# Tuning a minibinder against a PilZ domain

The target is a PilZ domain-containing protein from Pseudomonadota.

Target sequence: MQTCLSAIDARHANRHDVEYQVIAQHRRLGEFPLSIGNISASCFLGTHVRSLRRGDRVSMRLPVVGWIEAHLVWASDERAGFQFERLIRIDDFTDLLAALENK

Starting binder: MTKKEAKKLVDRLMEDLFDAFDNSANEILQEYLRKRAKAGGPEADERLWAEAQRKYKRLVREFWRRFDRLDRAGKRLLREARN

Here is the predicted structure of the unmutated complex.
């Protein structure tokens, strides 16, 4: 008998799937497009940008949240993980998610 | 171990560190929400959020110390790996 509990990928338990593109800013690279594929109040997964290195800081403007910085933590061939420099207030995060859905 | 294999391992370990960070940050949020449910008024909420942010800042500092150690170990591994 198969249980109703499915395997939950803990790596994505806190993040919401989205489809959103920002213009990120980096001291060395200038402005570049960065796609966000999922997001939590603390971090997001985006597209890999080969010129970025682990630890690099980027800034971006998000709906509701405004300007925020994030650091590149890891990258594979297709995706990259970014950590926000501050925790997004939960009420703002809720409104952000609603704004991203109406895009 | 080849350089390709070493890079894949380091990338995987960094991803694991990232996921652990995200989980720890979520625990901070859930604690805040539990406390907010019991709090009276906006002044208590502001204090609770400030506490959550202080905990987050500490988590970020701890994360980057671990990141730095992993990064240095990873660079050593890549130098020693065969092409």
């Amino acid at each position: 008998m198969q249980t109703c509990l499915s395997a939950i990928d803990a790596r994505h338990a806190n993040r919401h799937d989205v489809e959103y593109q920002v213009i990120a800013q980096h001291r060395r690279l200038g402005e570049f497009p960065l796609s966000i594929g999922n997001i939590s109040a603390s971090c997001f997964l985006g597209t890999h940008v080969r010129s970025l290195r682990r630890g690099d800081r980027v800034s971006m403007r998000l709906p509701v949240v405004g300007w925020i910085e994030a650091h590149l933590v890891w990258a594979s061939d297709e995706r990259a993980g970014f950590q926000f420099e501050r925790l997004i207030r939960i009420d703002d995060f809720t409104d952000l998610l609603a704004a991203l859905e109406n895009k | 171990m080849t350089k390709k294999e070493a890079k894949k391992l380091v990338d995987r370990l960094m991803e694991d560190l990232f996921d652990a960070f995200d989980n720890s940050a979520n625990e901070i949020l859930q604690e805040y929400l539990r406390k907010r449910a019991k709090a009276g008024g906006p002044e208590a909420d502001e204090r609770l959020w400030a506490e959550a942010q202080r905990k987050y800042k500490r988590l970020v500092r701890e994360f980057w110390r671990r990141f730095d150690r992993l990064d240095r170990a990873g660079k050593r591994l890549l130098r020693e790996a065969r092409n």

Every structure and binding change here comes from a computer prediction, with nothing measured in the lab.

## The edges of the interface

In the binder's first helix, R36 forms a salt bridge with target D91, while K57, in the second, grazes target E85 and R86. Do R36Q and K57L together strengthen or weaken the complex? Neither, the prediction says, so the starting binder remains the working design. Q36 finds no steady partner and L57 only brushes target E85, suggesting that the bridge is dispensable.

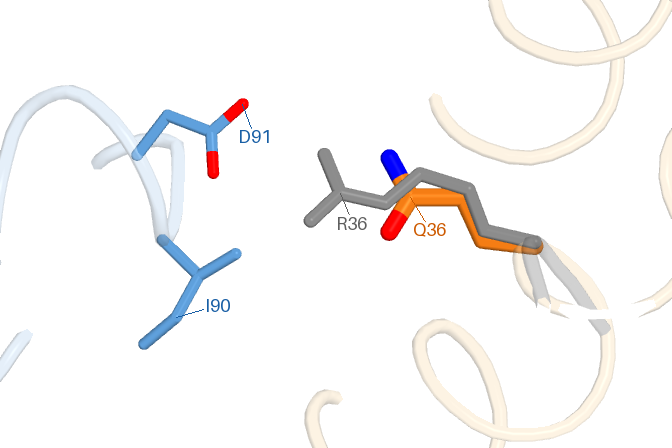
R36Q near target I90 and D91, with the old side chain gray, the new one orange and target residues blue. The close-ups each come from a single predicted structure, whose polar contacts are dashed; only those that persist from model to model count as bonds in the text.

Binder A25, in the first helix, lightly touches target S42 and L87. Is A25G worth pursuing? Not for binding, which is predicted to be unchanged. Glycine still skims target L87, and binder F21 picks up target C43. The lost methyl group probably contributes little.

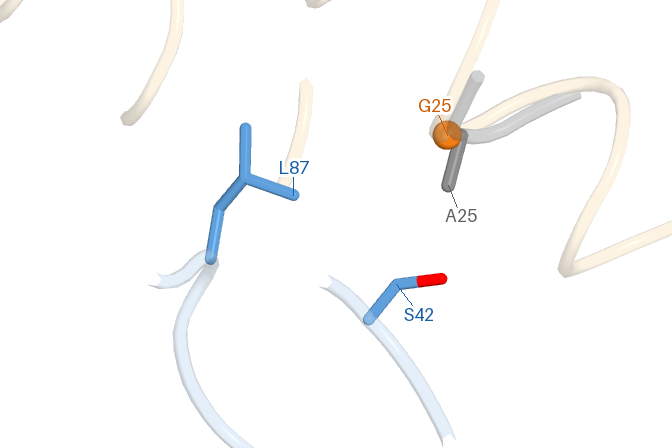
A25G with target S42 and L87.

Binder L33 rests on target I90, one helical turn from R36 and its bridge to target D91. What do L33W and R36F do to binding? It is predicted to weaken, so both are dropped. W33 reaches target I8 as well as I90, F36 has no lasting contact, and binder N26 stops packing against target N14. Two bulky rings may disturb the fit, though neither can be blamed individually.

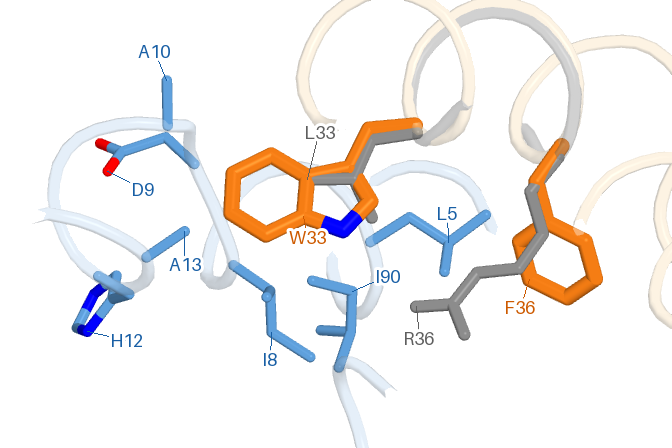
L33W and R36F, with the old binder overlaid on the new pose, near target residues including I8, H12 and I90.

N83, the binder's C-terminal residue, has no steady target contact. Is the N83D variant a tighter or looser binder? Neither: its modelled affinity matches the working design. The aspartate also finds no partner, so its charge likely goes unnoticed.

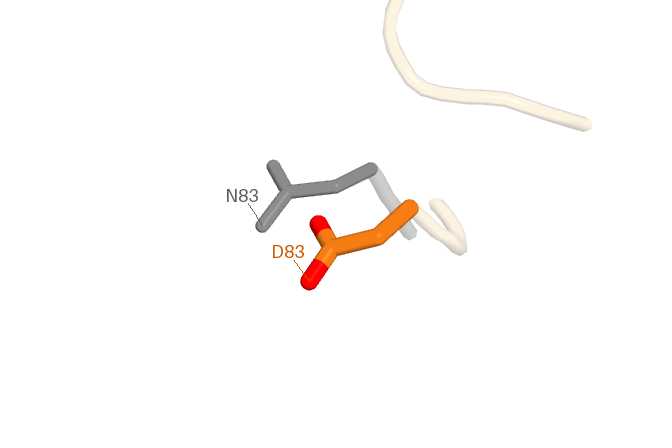
N83D, with the old binder overlaid on the new pose and no target residue close enough to show.

## The polar cluster and the second helix

D22, in the binder's first helix, forms a salt bridge with target R15, hydrogen bonds to target S40 and S42, and lies against target N14 and C43. If we make D22N, do we lose affinity? Yes, predicted affinity falls, and D22 stays. Asparagine hydrogen bonds to target N14, S40 and S42 but merely packs against R15, and binder N23 loses its bond to target N14. Since the two side chains are nearly the same shape, the missing negative charge is the likely cause.

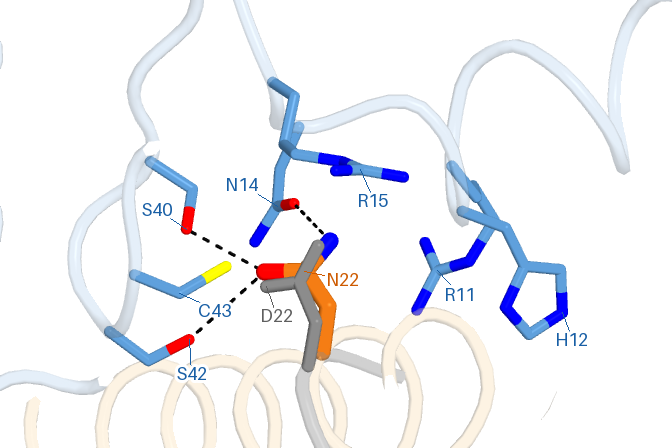
D22N among target residues including N14, R15, S40, S42 and C43.

On the binder's second helix, V60 just reaches target Q83, and E62 makes no steady contact. Do V60I and E62K strengthen or weaken the complex? They are predicted to strengthen it, and both enter the working design. I60 packs against target E85, while K62 remains unpartnered. Isoleucine's extra carbon may fill a gap beside the target strand, but the charge reversal could also matter, and this round cannot separate them.

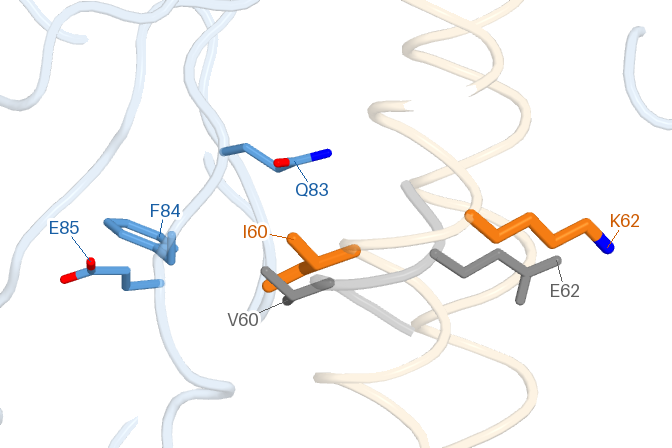
V60I and E62K, shown with target Q83, F84 and E85.

Nearby, binder F63 sits against target V73 and Q83. Is F63Y worth pursuing? Yes, it is predicted to bind better, and it joins the working design. Oddly, Y63 only grazes target Q83. Elsewhere, binder K7 and D11 gain hydrogen bonds to target S76, D11 approaches the like-charged target D77, and binder F18 leaves target L45. The binder may settle slightly differently, but the tyrosine's own contacts do not explain the gain.

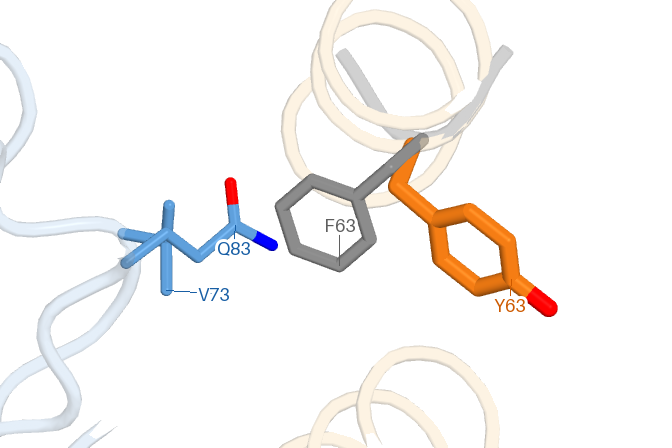
F63Y with target V73 and Q83.

Binder Y32 hydrogen bonds to target R89, and at the opposite end of the interface, binder D68 pairs with target R54. What follows from Y32S and D68Y? No change in computed binding, so the working design stands. S32 loses contact, while Y68 lies against target R54. Binder E46 gains a salt bridge to target R89 and binder F21 meets target C43, which may offset the losses.

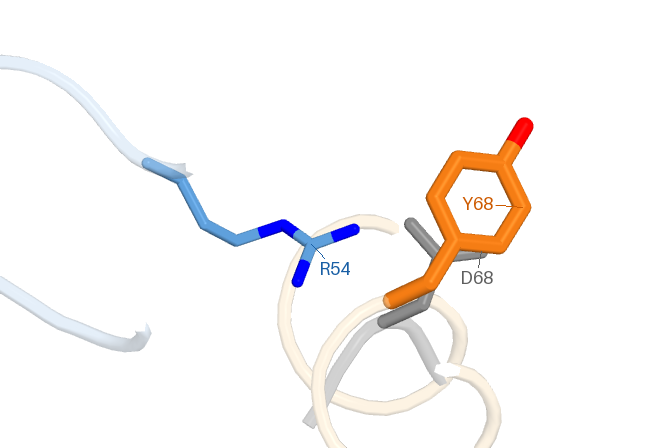
D68Y beside target R54.

## The aromatic patch and its flanks

F18, in the binder's first helix, nestles among target R15, C43, F44, V73, W74, G81 and F82. Binder D71 packs against target R54 and forms a salt bridge with it. Do F18W and D71S make a tighter or looser binder? Neither, by prediction, and they are set aside. W18 trades target V73 for L45 and hydrogen bonds to the backbone of target F82, while S71 touches target R54 without the bridge. The patch seems to accommodate a larger ring, though a gain and a loss could be cancelling.

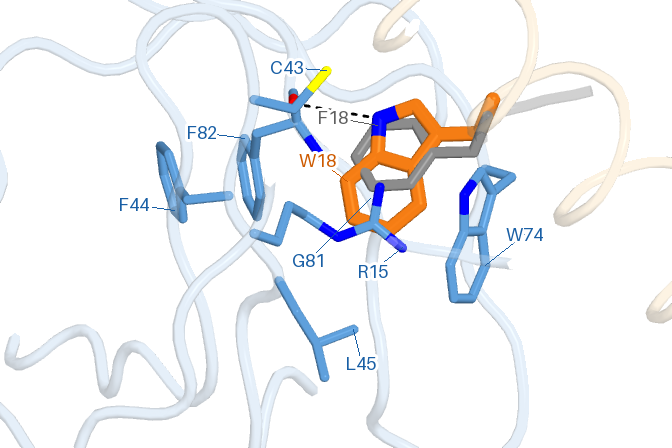
F18W among target R15, C43, F44, L45, W74, G81 and F82.

Binder R36 still bridges to target D91, and binder K57 brushes target E85. If we make R36I and K57M, do we lose affinity? No, modelled affinity holds, but without a gain the pair is left out. I36 loses contact, M57 stays marginal, and binder I60 adds target H71. Again, neither original charge looks essential.

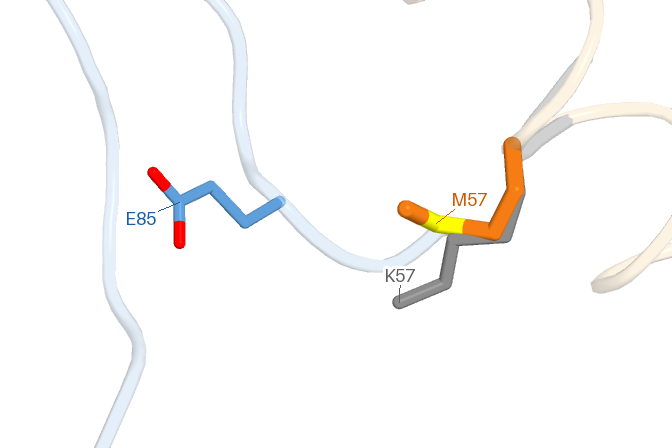
K57M near target E85.

L29, in the binder's first helix, leans on L87 in a target loop. Does L29I strengthen or weaken the complex? It is predicted to do neither, so leucine stays. Isoleucine meets the same target residue, suggesting that the side chain's branching matters little.

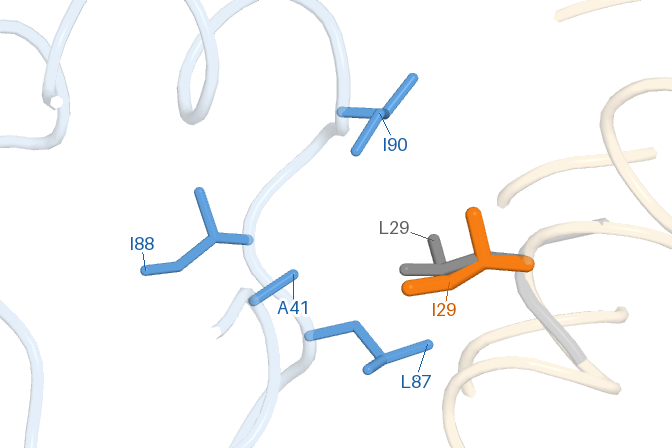
L29I with target A41, L87, I88 and I90.

Binder D11 hydrogen bonds to target S76 but sits near the negative target D77, while binder F18 occupies its patch by target W74. Are D11S and F18W worth pursuing? Not for binding, which is expected to stay level. S11 keeps the hydrogen bond without the like-charge pairing, and W18 again bonds to the backbone of target F82. However, binder K7 loses its links to target S76 and D77, perhaps cancelling any benefit.

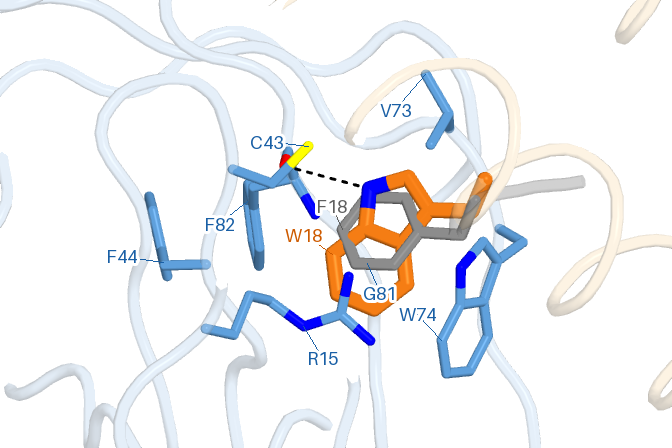
F18W among target R15, C43, F44, V73, W74, G81 and F82.

## The L87 loop and the V73 strand

Binder L29 and L33 make hydrophobic contacts with target L87 and I90, respectively. How do L29N and L33D affect binding? The prediction shows no real change, and the leucines remain. N29 touches both target residues and hydrogen bonds to the backbone of target I88 and I90, while D33 still meets I90. Backbone bonds may compensate for the loss of hydrophobic surface.

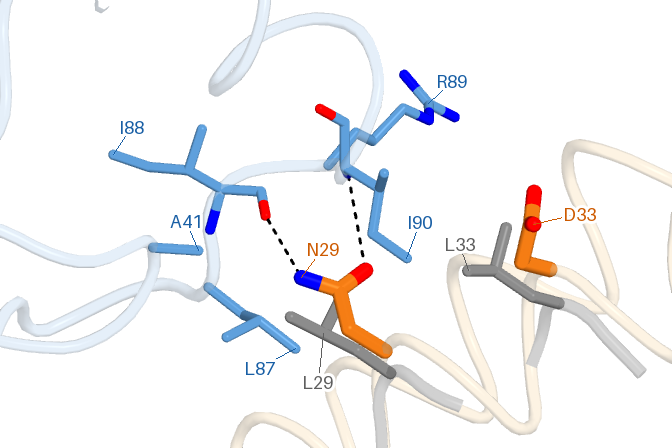
L29N and L33D with target A41, L87, I88, R89 and I90.

On the second helix, binder F67 covers target V73 and W74, next to binder D68's salt bridge with target R54. Is the variant with F67K and D68E tighter or looser? It is predicted to be looser and is discarded. K67 keeps target V73 but loses W74 and brings a positive charge near target R54, which E68 scarcely reaches. Binder K7 also loses target S76 and D77. Repulsion and lost aromatic packing are plausible causes, although the two mutations are not tested apart.

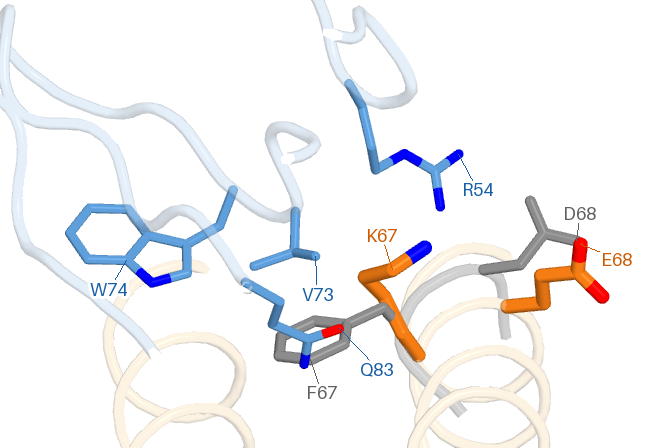
F67K and D68E with target R54, V73, W74 and Q83.

Binder L29 still rests against target L87. If we make L29M, do we lose affinity? No, predicted affinity is kept, though nothing is gained and the working design stands. Methionine extends to target R89 and I90 as well. Taken with the isoleucine and asparagine variants, this suggests a permissive position.

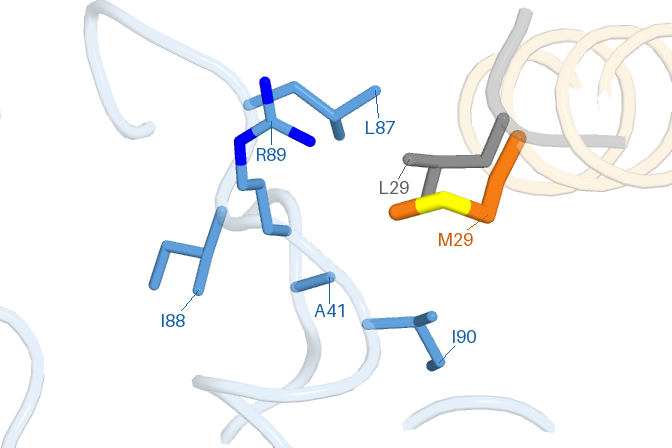
L29M with target A41, L87, I88, R89 and I90.

Binder E15 lies against target W74 and forms a salt bridge with target R79, while binder I60 contacts target E85. Do E15V and I60Y strengthen or weaken the complex? Neither, in the model, so they are not adopted. V15 keeps target W74 but loses the bridge. Y60 spreads across target H71, Q83, F84 and E85 and hydrogen bonds to H71, while binder Y32 and W64 lose target R89 and R54, respectively. The gains and losses may balance.

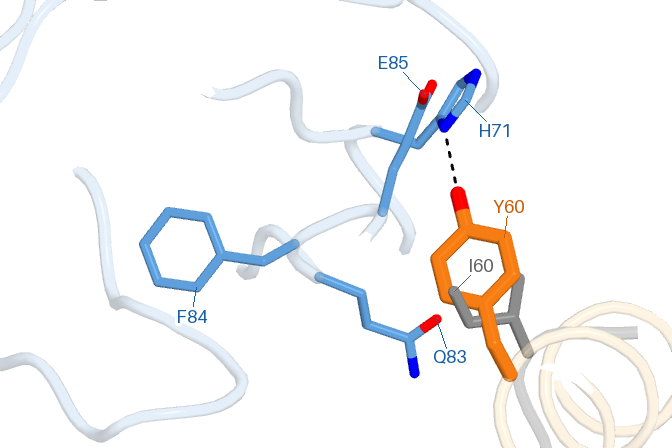
I60Y with target H71, Q83, F84 and E85.

## The whole interface

The best design carries V60I, E62K and F63Y. It has a confidently modelled interface and is predicted to bind far better than the starting binder.

Final binder: MTKKEAKKLVDRLMEDLFDAFDNSANEILQEYLRKRAKAGGPEADERLWAEAQRKYKRLIRKYWRRFDRLDRAGKRLLREARN

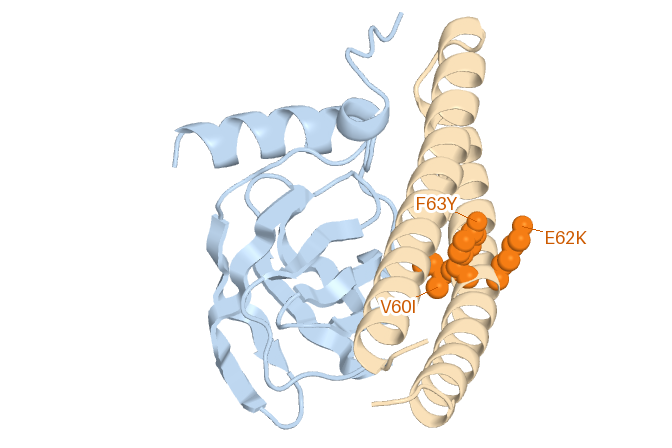
The final complex, with the target pale blue, the binder pale orange and the mutated side chains as orange spheres.

The predictions favor a negative charge at binder position 22, facing target R15, S40 and S42, and an aromatic ring at 18, where phenylalanine and tryptophan both fit beside target W74. On the second helix, they favor tyrosine over phenylalanine at 63, I60 together with K62, and keeping F67 with D68 near target V73, W74 and R54. Binder W49, Q53 and Y56 hold the target's L87 region and W64 covers target H71 and V73, though none of these is varied here.

Binder positions 25, 29, 36, 57 and 83 appear more forgiving, and extra contacts alone do not assure stronger predicted binding. The changes to avoid are neutralizing D22, placing bulky aromatics at both 33 and 36, and combining lysine at 67 with glutamate at 68 beside target R54.